Shaping a minibinder for a Eubacteriales membrane trafficking protein

The target is a membrane trafficking protein from Eubacteriales, or possibly one domain of it. Its binding site spans several helices and their connecting loops, where leucines, isoleucines and methionines lie among charged and polar residues.

Target sequence: MSNQGNKNLMDLLNDKMLQVKLNNAIDMLKKGNTEELAKKLNKMDKNELIEKINEIDENKLKELNLKIDKDEMKKLINEVDMNSLSQLIGDRGDEIIDKLKKLLDSNQ

The starting binder has 92 residues and three helices: SVKSAAIDLAETIISLSKELKSLVKSNNLKTSEVDSLIEEVEKELELAKKVDEGDEEEMEAIAKRLKDYQDILEIFVYSFAIIAKQRKLNNN

Folding the sequences together gives this model.
């Protein structure tokens, strides 16, 4: 029974489905295949991503000692066309960008 | 083992973050956020290598931080994908 705590930690450490998803997303970016990337973005679980963004707030970033260049991130967010984005990734794309903007502003 | 899994996850996060860094740089974007993630996960990797497997409290802390770093990498990858797609549309 001493292995129950180790099983829970192994579950945290062994999210292989996420690792495959990330590797595939990076491969699509390398290929520059915007149509296939758009299909992947449209199929992603936006609710799960938004929940993760909500959990990663200013306090979490400080705890992890992560540094964010707010000026660069604001520049990138300002390039986003919300109408085009909504068609590509659905209704929650603008919510993801809004959460990133709030994260950057609170870290000023 | 949990220790071995932590080392593997840390190495995976570092490897994927370095690939993301290369893509961010090739798109003329600053890499400072990805650099910060790589730096912190490299520190975590060294902690995972040194941890005594019997130290359950330290092992749990390492595993939880690695999960948080993995979630942040996911956010970076999808955020960059959205921005890169938008920049491609603007250039067309």
């Amino acid at each position: 029974m001493s292995n129950q705590g180790n099983k829970n930690l192994m579950d945290l450490l062994n999210d292989k489905m996420l690792q495959v998803k990330l590797n595939n997303a990076i491969d699509m970016l390398k290929k520059g295949n915007t149509e296939e990337l758009a299909k992947k973005l449209n199929k992603m679980d936006k609710n799960e991503l938004i929940e993760k963004i909500n959990e990663i707030d200013e306090n979490k970033l400080k705890e992890l000692n992560l540094k964010i260049d707010k000026d660069e991130m604001k520049k990138l967010i300002n390039e986003v066309d919300m109408n085009s984005l909504s068609q590509l990734i659905g209704d929650r794309g603008d919510e993801i960008i809004d959460k990133l903007k709030k994260l950057l502003d609170s870290n000023q | 083992s949990v220790k071995s899994a932590a080392i593997d996850l840390a190495e995976t996060i570092i490897s994927l973050s370095k690939e993301l860094k290369s893509l961010v740089k090739s798109n003329n974007l600053k890499t400072s956020e990805v650099d910060s993630l790589i730096e912190e996960v490299e520190k975590e990797l060294e902690l995972a290598k040194k941890v005594d497997e019997g130290d359950e409290e330290e092992m749990e802390a390492i595993a939880k931080r690695l999960k948080d770093y993995q979630d942040i990498l996911e956010i970076f990858v999808y955020s960059f994908a959205i921005i890169a797609k938008q920049r491609k549309l603007n250039n067309n």

All structures and binding effects described here come from computation, and none is an experimental result. Each step makes one mutation in the binder and is compared with the best design so far.

What does A6L do in helix 1, where alanine rests against target L13? Computed binding stays about level, so alanine remains. Leucine meets the same partner, while binder L66 loses touch with it, suggesting that the extra bulk only redistributes the packing.

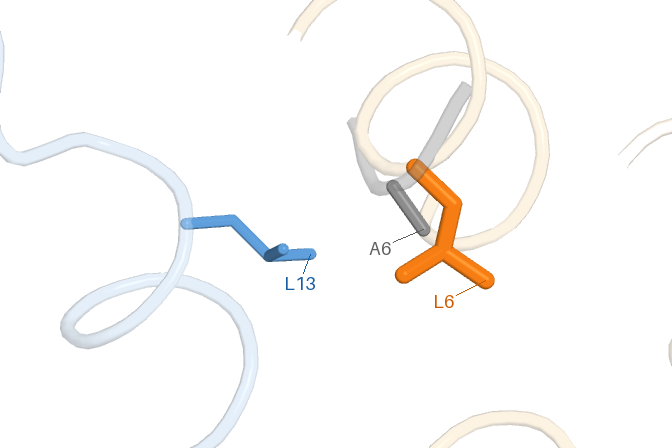
A6L beside target L13, with the old side chain in gray, the new one in orange and the target in blue. Dashes in these pictures mark polar contacts in a single prediction; some don't hold up in repeat predictions, and the text doesn't count them.

How does E33S fare in helix 2, where glutamate touches target I68 and M73 and hydrogen-bonds to the backbone of D69? The modelled interaction gets stronger, and the mutation is kept. Serine gives up M73 but preserves the other contacts. A short, neutral side chain may supply that hydrogen bond at less cost than a flexible, charged one.

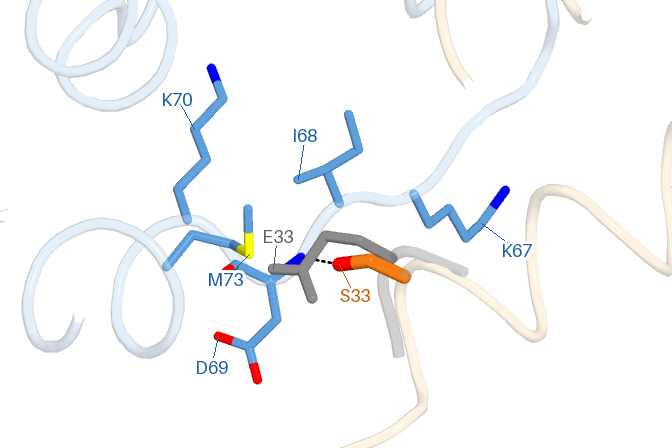
E33S with target K67, I68, D69, K70 and M73.

In helix 3, E74 touches target L18, L22 and L49 and forms a salt bridge with K52. What happens with E74W? The calculation has no clear preference, and glutamate stays. Tryptophan reaches target K21 and M44 but loses L49 and the salt bridge, changes that may cancel.

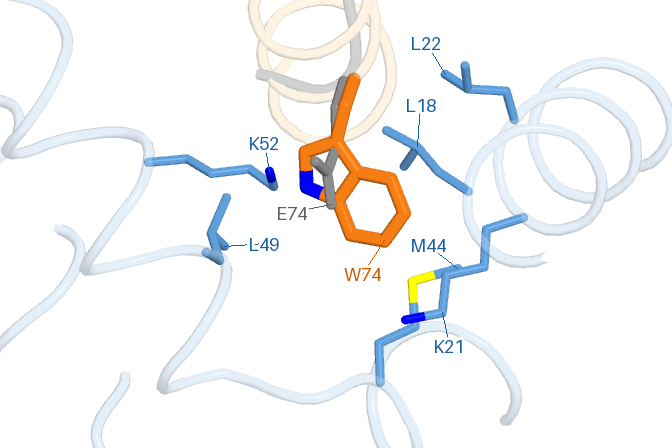
E74W among target L18, K21, L22, M44, L49 and K52.

Does L16Y matter in helix 1, where leucine lies against target N23 and I26? Predicted binding hardly moves, so leucine is retained. Tyrosine adds target Q19 and L22, but a wider footprint is evidently no guarantee of a gain.

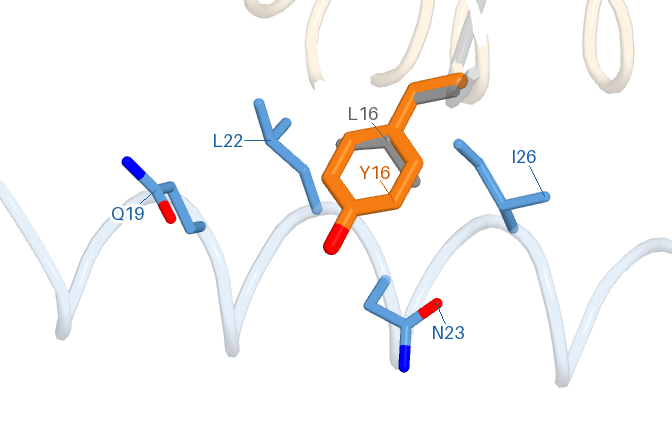
L16Y facing target Q19, L22, N23 and I26.

What if L73A shortens the helix 3 leucine that touches target L22? The two designs perform alike in silico, and the mutation is dropped. Alanine has no lasting target contact, but binder T12 now meets L22, which may compensate.

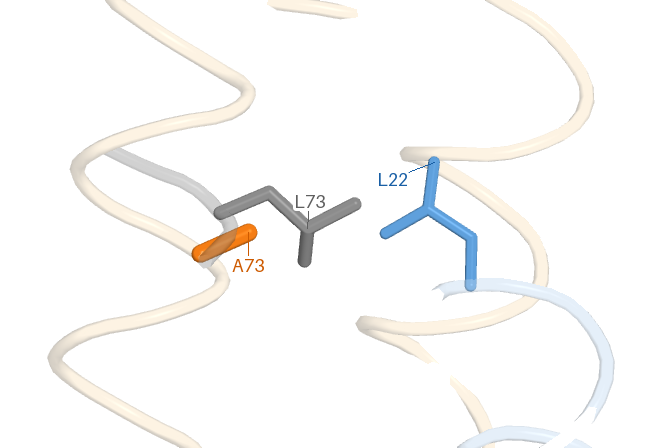
L73A next to target L22.

Near the end of helix 3, K85 leans on target T34 and L88. What comes of K85I? The design is predicted to bind far more tightly and becomes the best design so far. Isoleucine keeps T34 and exchanges L88 for target L37, A38 and L85. This largely nonpolar patch probably suits a compact hydrocarbon much better than lysine, whose charge is costly to take out of water.

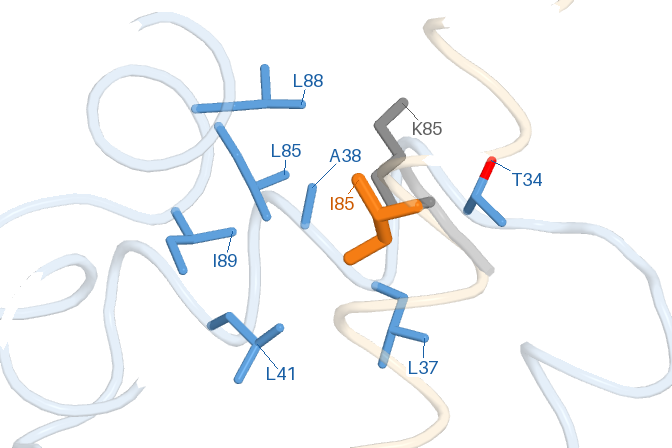
K85I among target T34, L37, A38, L41, L85, L88 and I89.

With that isoleucine against target T34, L37, A38 and L85, how does I85M compare? Computed binding goes down, so isoleucine stays. Methionine leaves T34 and extends to target L41 and I89. Since both side chains are hydrophobic, shape likely matters too: branched isoleucine has less freedom to lose on binding than methionine or lysine.

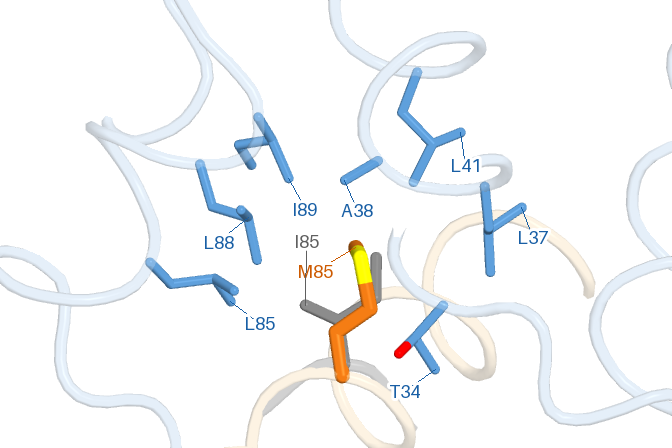
I85M among target T34, L37, A38, L41, L85, L88 and I89.

In helix 2, E40 hydrogen-bonds to target N65 and touches target L66. What is the effect of E40A? The modelled interaction is about as strong as before, and glutamate remains. Alanine only grazes this stretch of the target, so the lost hydrogen bond seems to contribute little, perhaps because water can replace it.

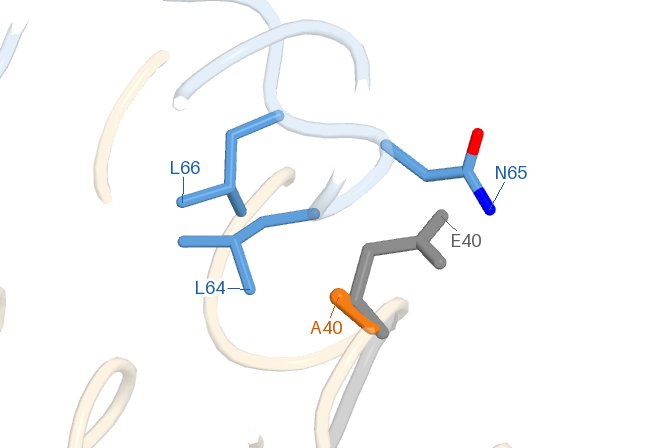
E40A near target L64, N65 and L66.

How about F80L, where a helix 3 phenylalanine meets target L29? It is neither favored nor disfavored by the calculation and is set aside. Leucine holds the same contact, suggesting that an aromatic ring is optional here.

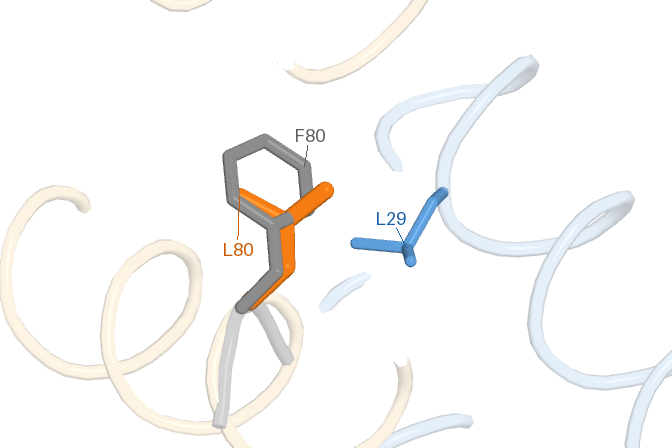
F80L beside target L29.

The neighboring binder residue, S79, only brushes target L100. What does S79Y bring? It outperforms serine in silico and is carried forward. Tyrosine lies against target M73 and I77 and hydrogen-bonds to the M73 backbone, while binder F76 also gains contact with M73. Filling this space with a ring and an anchoring hydroxyl apparently outweighs losses elsewhere, including the salt bridge from binder R87 to target E79.

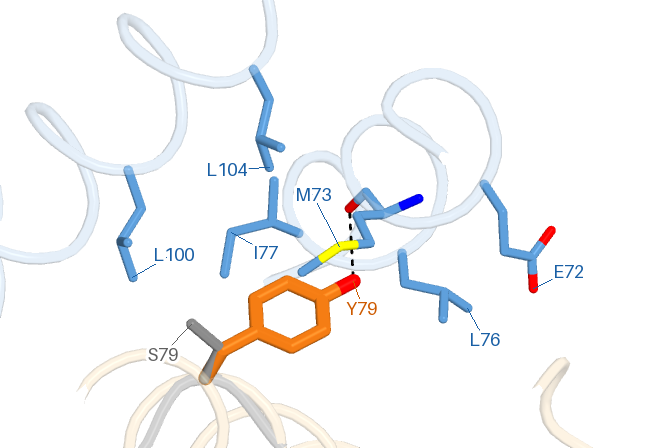
S79Y with target E72, M73, L76, I77, L100 and L104.

Early in helix 3, E60 touches target L9. Does E60P change anything? Computed binding holds steady, and glutamate is kept. Proline maintains the contact. It often disrupts helices, but its place near the start of this one may make it tolerable.

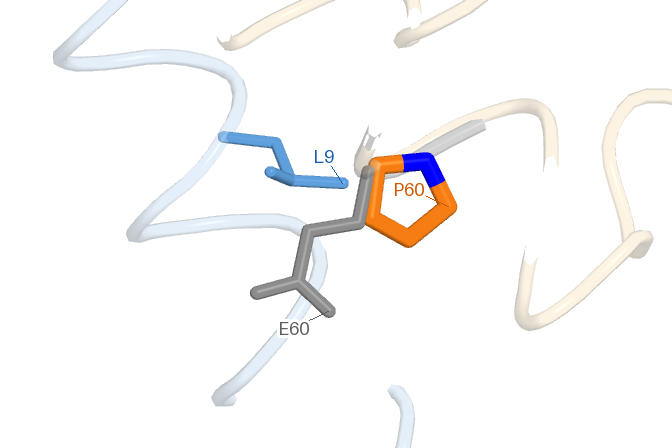
E60P next to target L9.

What follows from L23Y in helix 1, where leucine sits against target L29 and K30? The calculation favors tyrosine, which joins the best design so far. Its partners are unchanged, and binder K88 gains a contact with target T34. The broader ring may cover the surface better, but the contacts do not clearly explain the gain.

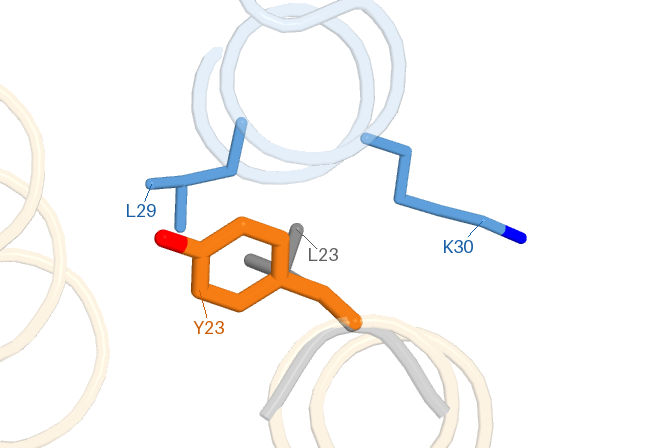
L23Y facing target L29 and K30.

In helix 3, R65 rests on target L64. How does R65M do? Predicted affinity is much the same, so arginine stays. Methionine also meets L64, implying that this contact depends on the side chain's nonpolar stem more than its charge.

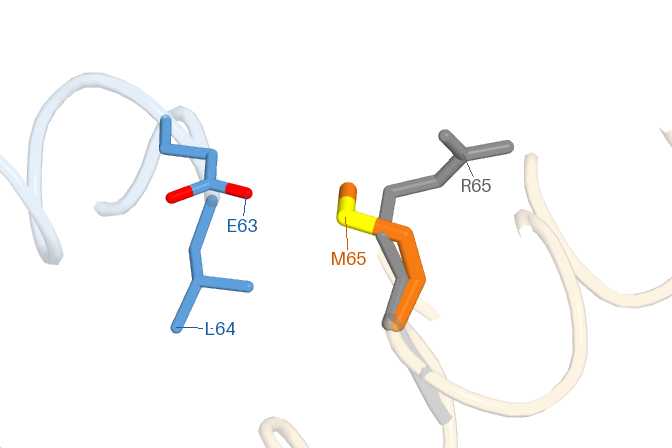
R65M near target E63 and L64.

Binder E74 still touches target L18, L22 and L49 and pairs with the charge of K52. What about E74Q? The result is roughly a tie in silico, leaving glutamate in place. Glutamine keeps the packing and replaces the salt bridge with a hydrogen bond. As with tryptophan, the negative charge appears dispensable.

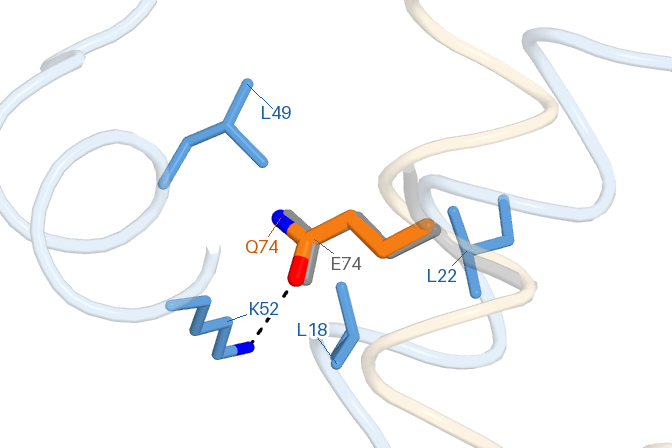
E74Q among target L18, L22, L49 and K52.

What does E60Y do where the binder's glutamate meets target L9? The modelled interaction barely shifts, and the mutation is not kept. Tyrosine finds no additional partner. Together with proline, it suggests a position with little preference.

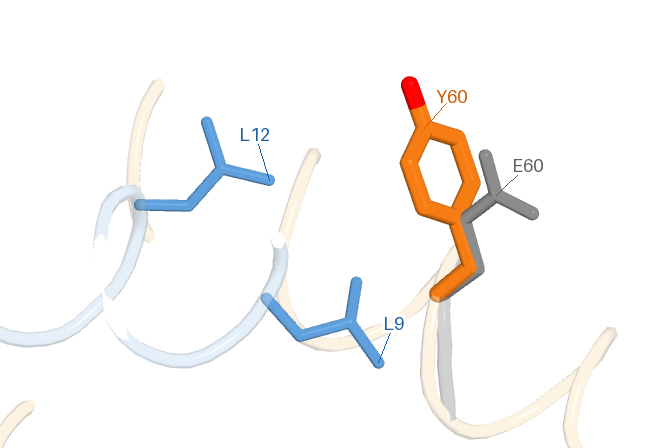
E60Y beside target L9 and L12.

In helix 3, D68 forms a salt bridge with target K60 and touches L64. How does D68W turn out? Computed binding is essentially unchanged, so aspartate remains. Tryptophan spreads onto target E55 and I56 as well, and the added packing may simply offset the lost charge pair.

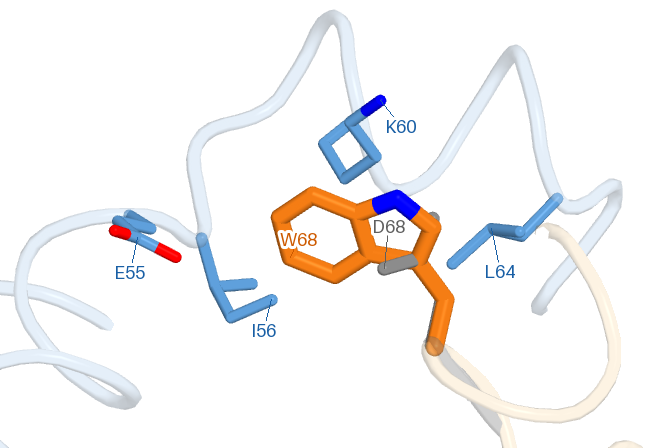
D68W with target E55, I56, K60 and L64.

Does L9V make a difference in helix 1, where the binder's leucine contacts target L13? The design is predicted to bind about as tightly, and leucine is retained. Valine still reaches L13, so the smaller hydrophobic side chain seems sufficient.

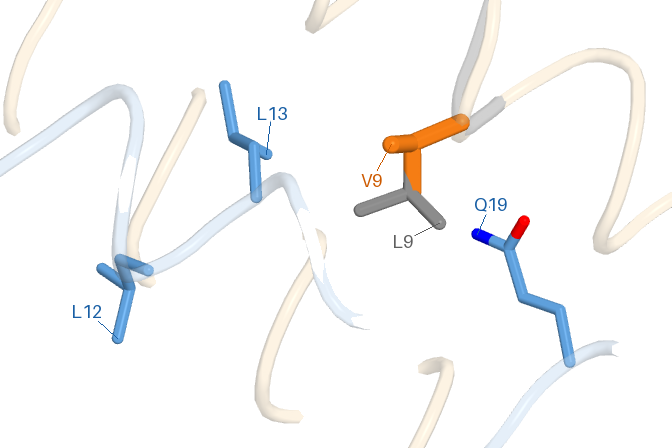
L9V near target L12, L13 and Q19.

What happens when A81I enlarges the helix 3 alanine facing target L37? The calculation rates the two about equally, and alanine stays. Isoleucine adds target L29, but binder I85 loses target L37, so these neighbors may compete for room.

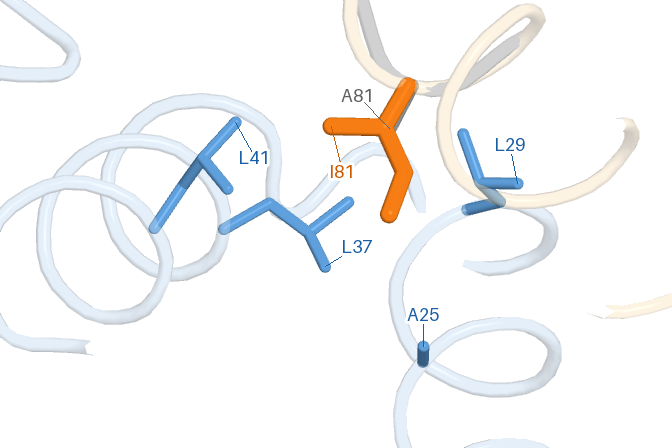
A81I among target A25, L29, L37 and L41.

The best design overall carries L23Y/E33S/S79Y/K85I. It is predicted to bind far more tightly than the starting design, and its interface is modelled with confidence.

Final sequence: SVKSAAIDLAETIISLSKELKSYVKSNNLKTSSVDSLIEEVEKELELAKKVDEGDEEEMEAIAKRLKDYQDILEIFVYYFAIIAIQRKLNNN

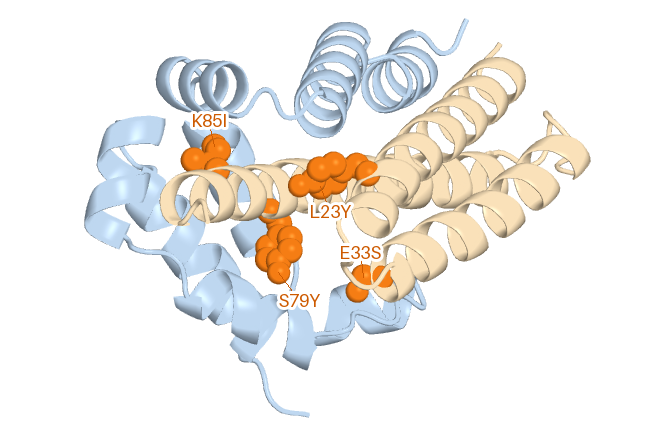
The final complex, with the target in pale blue, the binder in pale orange and the side chains of L23Y/E33S/S79Y/K85I as orange spheres.

For this target, the predictions favor a binder that lays a long, largely hydrophobic helix across the site, here through I72, I75, V77, Y78, I82 and their neighbors. The largest gain comes from a branched, nonpolar isoleucine at binder position 85, facing target L37, A38 and L85. Tyrosine is favored at position 79, where it combines packing with a hydrogen bond to the target M73 backbone, and at position 23, against target L29 and K30. At position 33, the preference is for a small, polar serine that bonds to the target D69 backbone.

The predictions argue against flexible lysine or methionine at binder position 85. They give little reason to add bulk at positions 6, 16, 60, 68, 74 or 81, and the charges at 40, 60, 65, 68 and 74 each appear replaceable when changed singly. Touching more of the target is not enough in these models, where the gains seem to come from matching a side chain's shape and polarity to the patch it faces.